The target was mannose-6-phosphate isomerase from Actinomycetes, possibly a single domain of it.

Target sequence: MRHTCPTMSDNPATASLTAGRADPTDDLFVVERPWGRFEQFVTNEPCTVKIITVQPGHRLSLQTHDRRGEFWRILDGTLRVTVGHDTRTVRSGDSVWIPVRTLHRMESLGDTPVRVLEIAFGDFDEADIVRHDDDYAR

The site lay across the target's strands, where nonpolar F41, V49, F71, L75, W97 and F121 were accompanied by charged E39 and R73 and by acidic loop residues. The binder, a 66-residue minibinder, met it with helices 1 and 3.

Starting binder: SRRREMRIPVAQLAIVIRRLVRRRLGGEEEPELEREIEAAVDGAEDDDDAFDALVDLLARVRRRRR

Folding the sequences together gives this model.
Amino acid sequence: MRHTCPTMSDNPATASLTAGRADPTDDLFVVERPWGRFEQFVTNEPCTVKIITVQPGHRLSLQTHDRRGEFWRILDGTLRVTVGHDTRTVRSGDSVWIPVRTLHRMESLGDTPVRVLEIAFGDFDEADIVRHDDDYAR
Amino acid sequence: SRRREMRIPVAQLAIVIRRLVRRRLGGEEEPELEREIEAAVDGAEDDDDAFDALVDLLARVRRRRR
């Protein structure tokens, strides 16, 4: 996967997604995580768009990153979100803006998976992530 | 809607949908897609509704040309 942040393995297929790639129509990829998964549609062209699925009772790491801000639209379910030092509950139809360099986390509430559409503005790069707290720290 | 600035997210999602479809079709235009985007944006009551309509369109495009 070209520009694949989650695996960042230099896989031979990475060269196949745009210039030099065999089939540009293979631009959707899925990354599995202990808390759920995300589906990434576009990376840095000009923004990065993915749909994140968080399993009940799970949460992502508490993060910051310097080179991008994010927009979250809750597609379904109920989520506890942290933005800076503020934590609140959001539901389907709600939107959340994450400024650059701002602490953030999403946590799935209830008994069904939560889905969030994320638009990342700026330079999406997994090496830019600083994780401050991670339930699955390995 | 005067409650939120959703104009930028709406514009970006529309751009992403166009880019995704153009890549799947090898650079070919799809006039029906442009009509679907217009229907989603112009037919909506506000930018929140437009955004949700574009999310539905994205889901359909994802499944359409596998």

All structures and binding outcomes here were predicted computationally, not measured.

Trial 1 changed the binder's E to H at position 5, I to R at position 8 and A to L at position 59. In helix 1, E5 had grazed target W97 and I8 had rested on target F121; A59 in helix 3 had no lasting contact. Carrying these mutations, the binder was predicted to be stronger and became the template, the best design so far and the basis for further mutations. H5 settled against target W97, R8 kept target F121, and L59 brushed target I51 and R115, although binder R19 lost its hydrogen bond to the target E45 backbone. Extra packing may have helped, but no mutation was isolated.

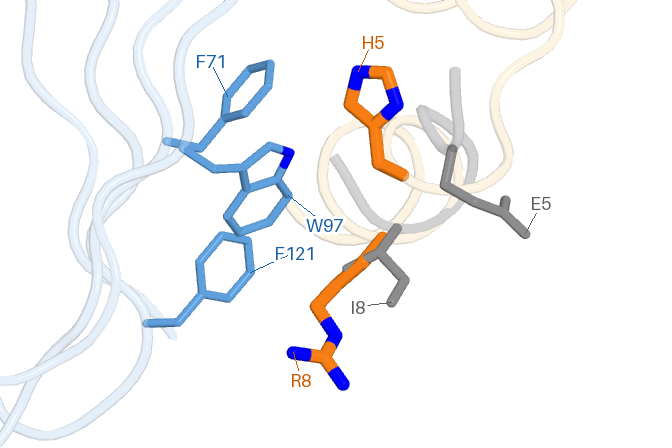
E to H at position 5 and I to R at position 8, old side chains gray and new orange, with target F71, W97 and F121 in blue. The close-ups each come from a single predicted structure, whose polar contacts are dashed; the description keeps to bonds found in a majority of the models.

Trial 2 changed M to R at position 6 and R to L at position 23, both in helix 1. M6 had touched target F71, while R23 had formed salt bridges with target D27 and E45 and a hydrogen bond to the target T25 backbone. The predicted effect was highly unfavorable. The binder could not be placed reliably, perhaps because charge was removed beside acidic loops and added beside an aromatic ring.

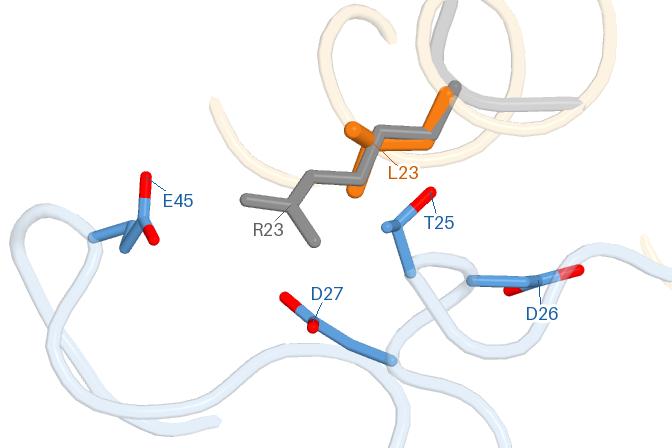
R to L at position 23, overlaid on the template's pose, with target T25, D27 and E45.

Trial 3 changed P to F at position 9, L to P at position 20 and F to Y at position 51. P9 had contacted target F71 and W97, L20 had grazed target F41, and F51 in helix 3 had nestled among target F71, R73, L117 and I119. Computed affinity came out far behind the template's. No dependable pose emerged; proline may have disrupted helix 1, or the larger side chains crowded the interface.

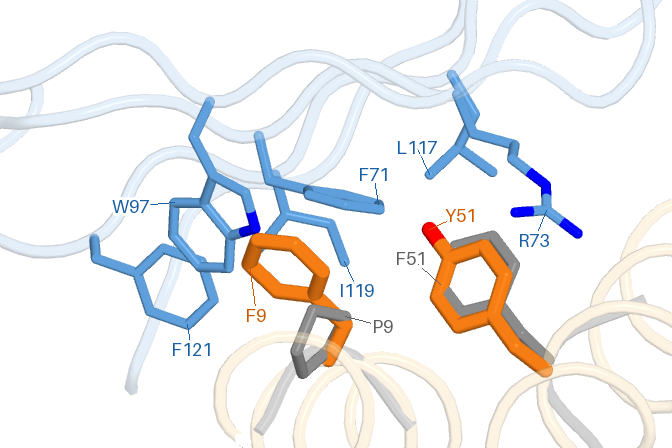
F to Y at position 51 and P to F at position 9, overlaid on the template's pose, with target F71, R73 and W97.

Trial 4 changed M to R at position 6, F to R at position 51 and R to E at position 66. M6 and F51 had shared target F71, while loop residue R66 had no regular partner. This binder was expected to bind far less avidly than the template. Its placement was uncertain, and arginines plausibly suited neither the nonpolar patch nor the positive target R73.

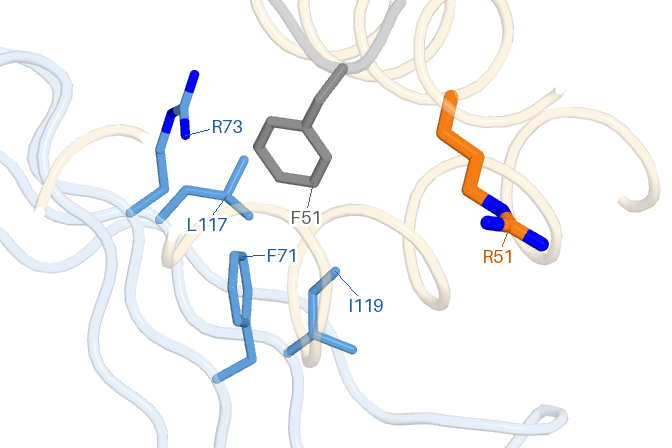
F to R at position 51, overlaid on the template's pose, with target F71, R73, L117 and I119.

Trial 5 changed M to L at position 6, beside target F71, and Q to V at position 12, where helix 1 met target C47 and F121. The resulting binder was modelled as much weaker. L6 touched target T25 and F71, and V12 reached target V42, I119 and F121. The binder shifted, its R7 engaging target L28, E39 and F41 while its R8, P9 and V16 lost contacts. Valine may have drawn the helix into a poorer fit.

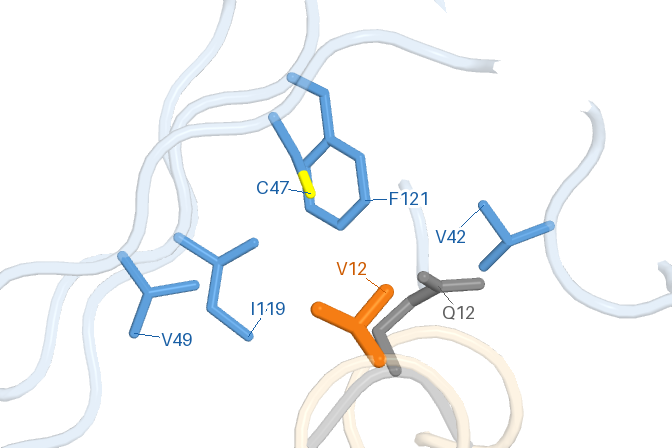
Q to V at position 12, the old binder overlaid on the new pose, with target V42, C47, I119 and F121.

Trial 6 changed V to M at position 16, L to A at position 20 and R to M at position 62. V16 had lain against target V42 and V49, and L20 near target F41. R62 in helix 3 had touched target L28 and F41 and paired with target E39. The computed effect was strongly unfavorable. No trustworthy pose resulted, possibly reflecting the lost salt bridge and altered nonpolar fit.

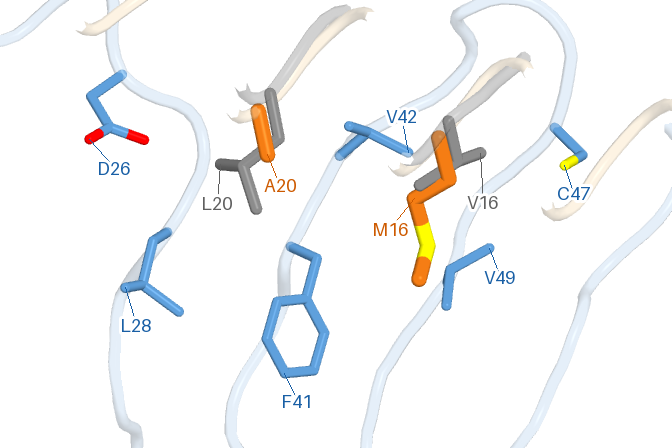
V to M at position 16 and L to A at position 20, overlaid on the template's pose, with target F41, V42 and V49.

Trial 7 changed Q to I at position 12 and V to I at positions 16 and 55. Q12 had touched target C47 and F121, V16 target V42 and V49, and V55 in helix 3 target L75 and L117. Predicted affinity fell far behind the template's. I12 and I16 kept those partners, but the pose moved, parting I55 from target L117 and binder R62 from target L28. The bulky, branched side chains may have fitted poorly.

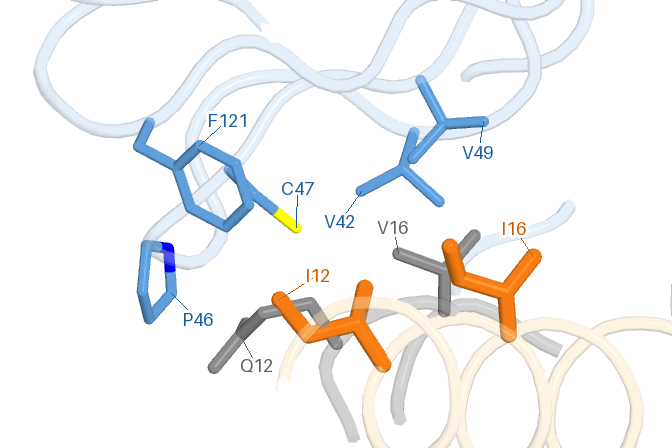
Q to I at position 12 and V to I at position 16, with target V42, C47, V49 and F121.

Trial 8 changed P to A at position 9, against target F71 and W97, and L to I at position 33, a helix 2 site without steady target contact. The binder was expected to bind more avidly, and became the template. A9 retained only target F71, I33 stayed off the interface, and binder D48 gained packing against target R73. Alanine may have steadied helix 1 by supplying the backbone amide hydrogen that proline lacks, though it was not tested alone.

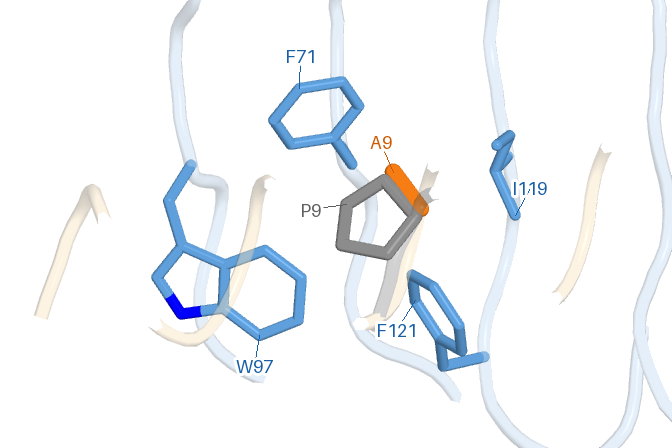
P to A at position 9, with target F71 and W97.

Trial 9 changed only F to L at position 51, whose ring had contacted target F71, R73, L117 and I119. Predicted binding was about the same, so the template stayed. L51 kept target F71 and R73, binder V55 lost target L117, and binder L59 gained target I51. The ring appeared dispensable, with losses and gains perhaps cancelling.

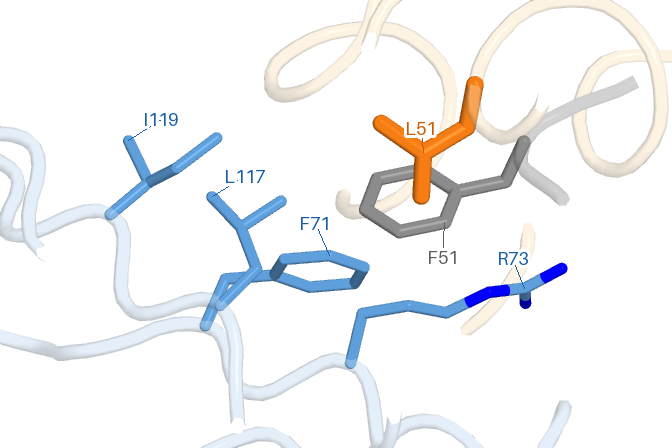
F to L at position 51, with target F71, R73, L117 and I119.

Trial 10 changed L to R at position 58, where helix 3 leaned on target F41. This lone mutation was predicted to be very unfavorable. The binder had no convincing placement, suggesting that a long, charged side chain could not replace leucine on this nonpolar surface.

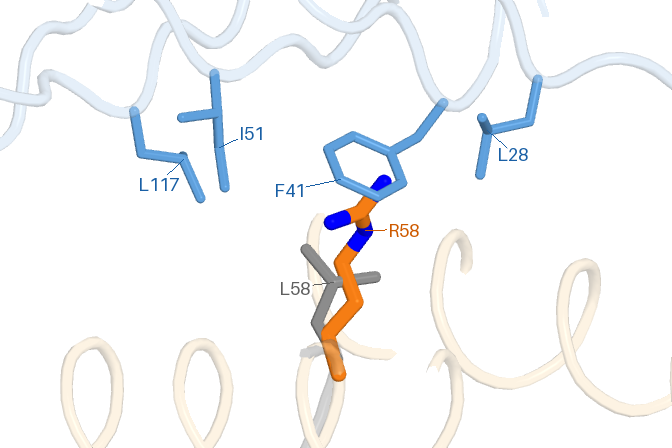
L to R at position 58, overlaid on the template's pose, with target F41, I51 and L117.

Trial 11 changed M to L at position 6, Q to G at position 12 and R to D at position 63. M6 had touched target F71 and R73, Q12 target C47 and F121, and R63 in helix 3 nothing consistently. Computed affinity came out ahead, making this the template. L6 kept target F71, G12 skimmed target C47, D63 remained free, and the binder D48 backbone gained a hydrogen bond to target R73. Since L6 also appeared in trial 5, reduced bulk at position 12 was a plausible difference, though D63 or the newer template could have contributed.

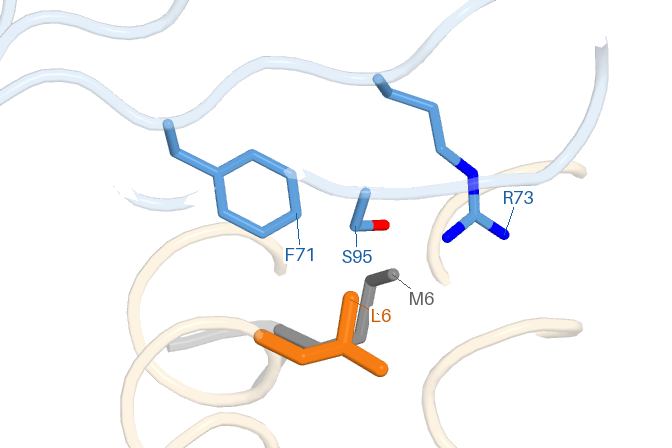
M to L at position 6, with target F71, R73 and S95.

Trial 12 changed L to Y at position 6 and L to I at position 58, which had rested on target F71 and F41 respectively. The variant was expected to bind much less avidly. Y6 kept target F71 and hydrogen-bonded to target S95, and binder L13 gained target I119, but I58 left target F41 and merely brushed target V49. That loss may have outweighed the gains, although tyrosine could also have been costly.

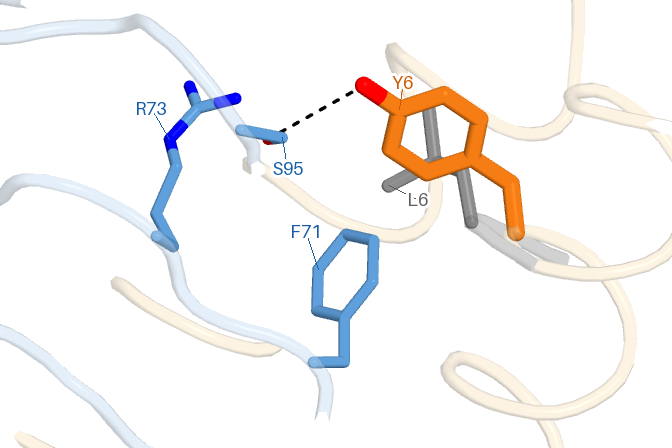
L to Y at position 6, with target F71, R73 and S95.

Trial 13 again changed F to L at position 51, still among target F71, R73, L117 and I119. This time the binder was predicted to be stronger, and became the template. Contacts changed as in trial 9, but binder L13 also gained target V49. The trial 11 mutations, perhaps G12, may have let the helices settle differently around the smaller side chain.

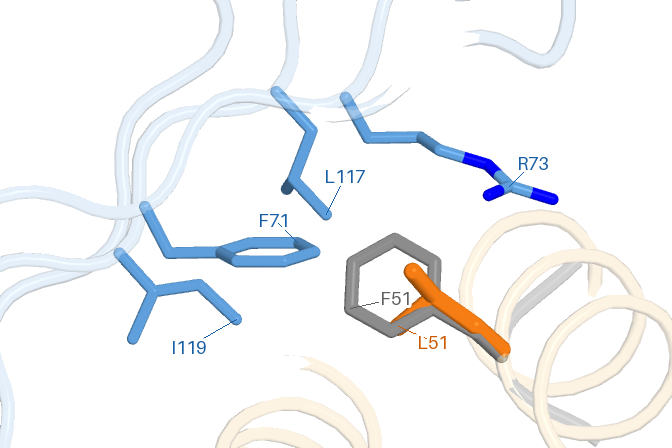
F to L at position 51, with target F71, R73, L117 and I119.

Trial 14 changed D to N at positions 42 and 48 and R to K at position 60. Only D48, in helix 3, had engaged the target, holding its R73 through packing, a salt bridge and a backbone hydrogen bond. There was essentially no predicted effect, and the template stood. N48 replaced the salt bridge with a hydrogen bond, which apparently sufficed. N42 and K60 found no partners, and binder R23 lost packing against target D27.

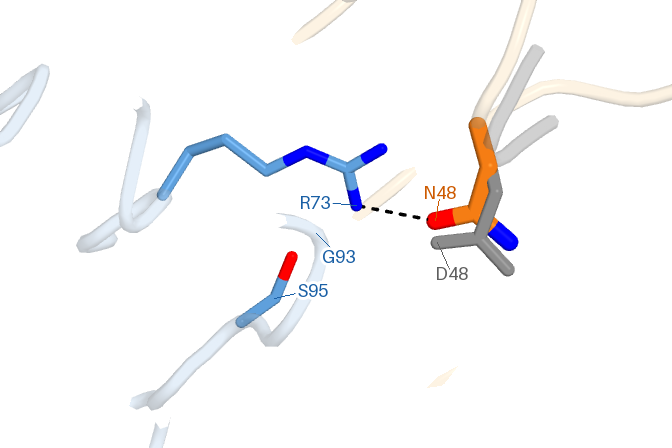
D to N at position 48, with target R73, G93 and S95.

Trial 15 changed D to V at position 56, a helix 3 site lacking persistent target contact. Modelled affinity came out about even, leaving the template unchanged. Valine also found no partner, which probably explained the indifference.

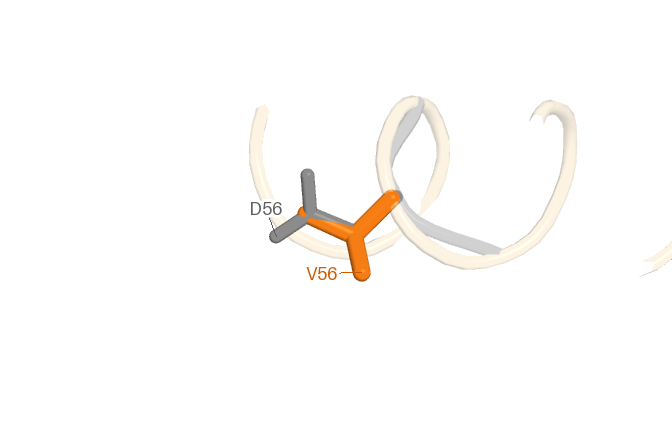
D to V at position 56, with no target residue near enough to draw.

Trial 16 changed R to M at position 8, L to Q at position 20 and L to F at position 58. R8 had touched target F121, L20 target F41 and V42, and L58 target F41. The binder was expected to bind far less avidly. M8 kept its partner, Q20 lost target V42, and F58 added target I51 and L117. Binder L13 traded target V49 for L117, binder R24 lost its salt bridge to target D26, binder D48 lost packing on target R73, and binder R62 approached the like-charged target R115. The larger ring or the polar glutamine may have disturbed the wider fit.

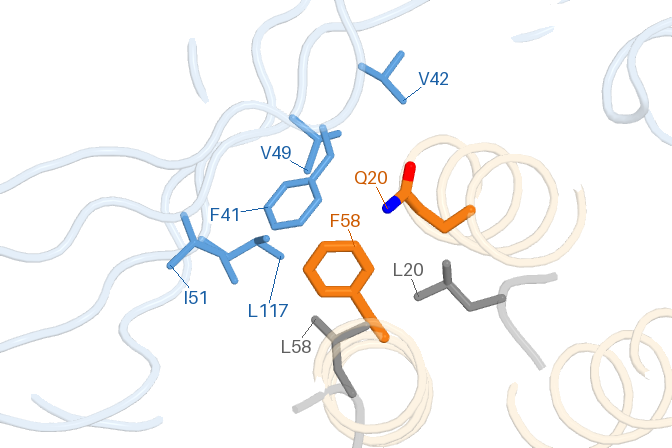
L to F at position 58 and L to Q at position 20, with target F41, V42, I51 and L117.

The best design came from trial 13 and was predicted to bind far better than the start, with a confidently modelled interface. It carried H5, L6, R8, A9, G12, I33, L51, L59 and D63.

Final binder: SRRRHLRRAVAGLAIVIRRLVRRRLGGEEEPEIEREIEAAVDGAEDDDDALDALVDLLLRVRDRRR

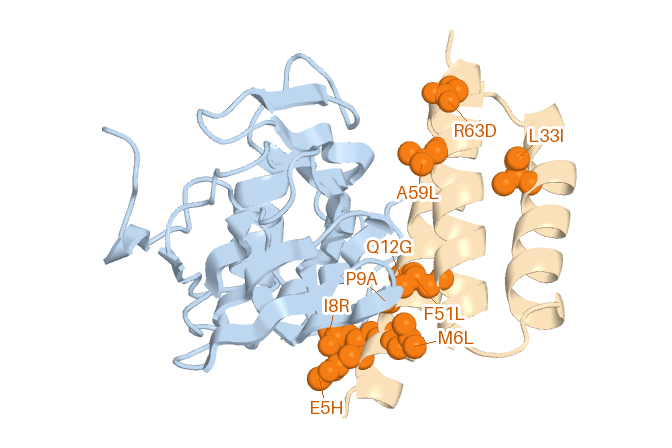
The final complex, target pale blue and binder pale orange, with side chains that differ from the start as orange spheres.

The predictions favored modest nonpolar side chains across the target's strands: binder L6, A9 and L51 on target F71, binder L13 and V16 on target V49, binder V55 on target L75, and binder L20 and L58 on target F41. Binder H5, R8 and L59 extended the packing to target W97, F121 and I51 respectively. Around this core, the favored designs kept complementary charges, with binder R23, R24 and R62 facing target acids and binder D48 and D52 facing target R73, although neutral N48 was tolerated.

The clearest thing to avoid was arginine at binder position 58. The predictions also disfavored combinations with isoleucine or phenylalanine there, arginine or tyrosine at 6 or 51, valine or isoleucine at 12, or the loss of L20, R23 or R62. They favored leucine over phenylalanine at 51 only once L6, G12 and D63 were present, so a neutral mutation could be worth repeating after the template changed.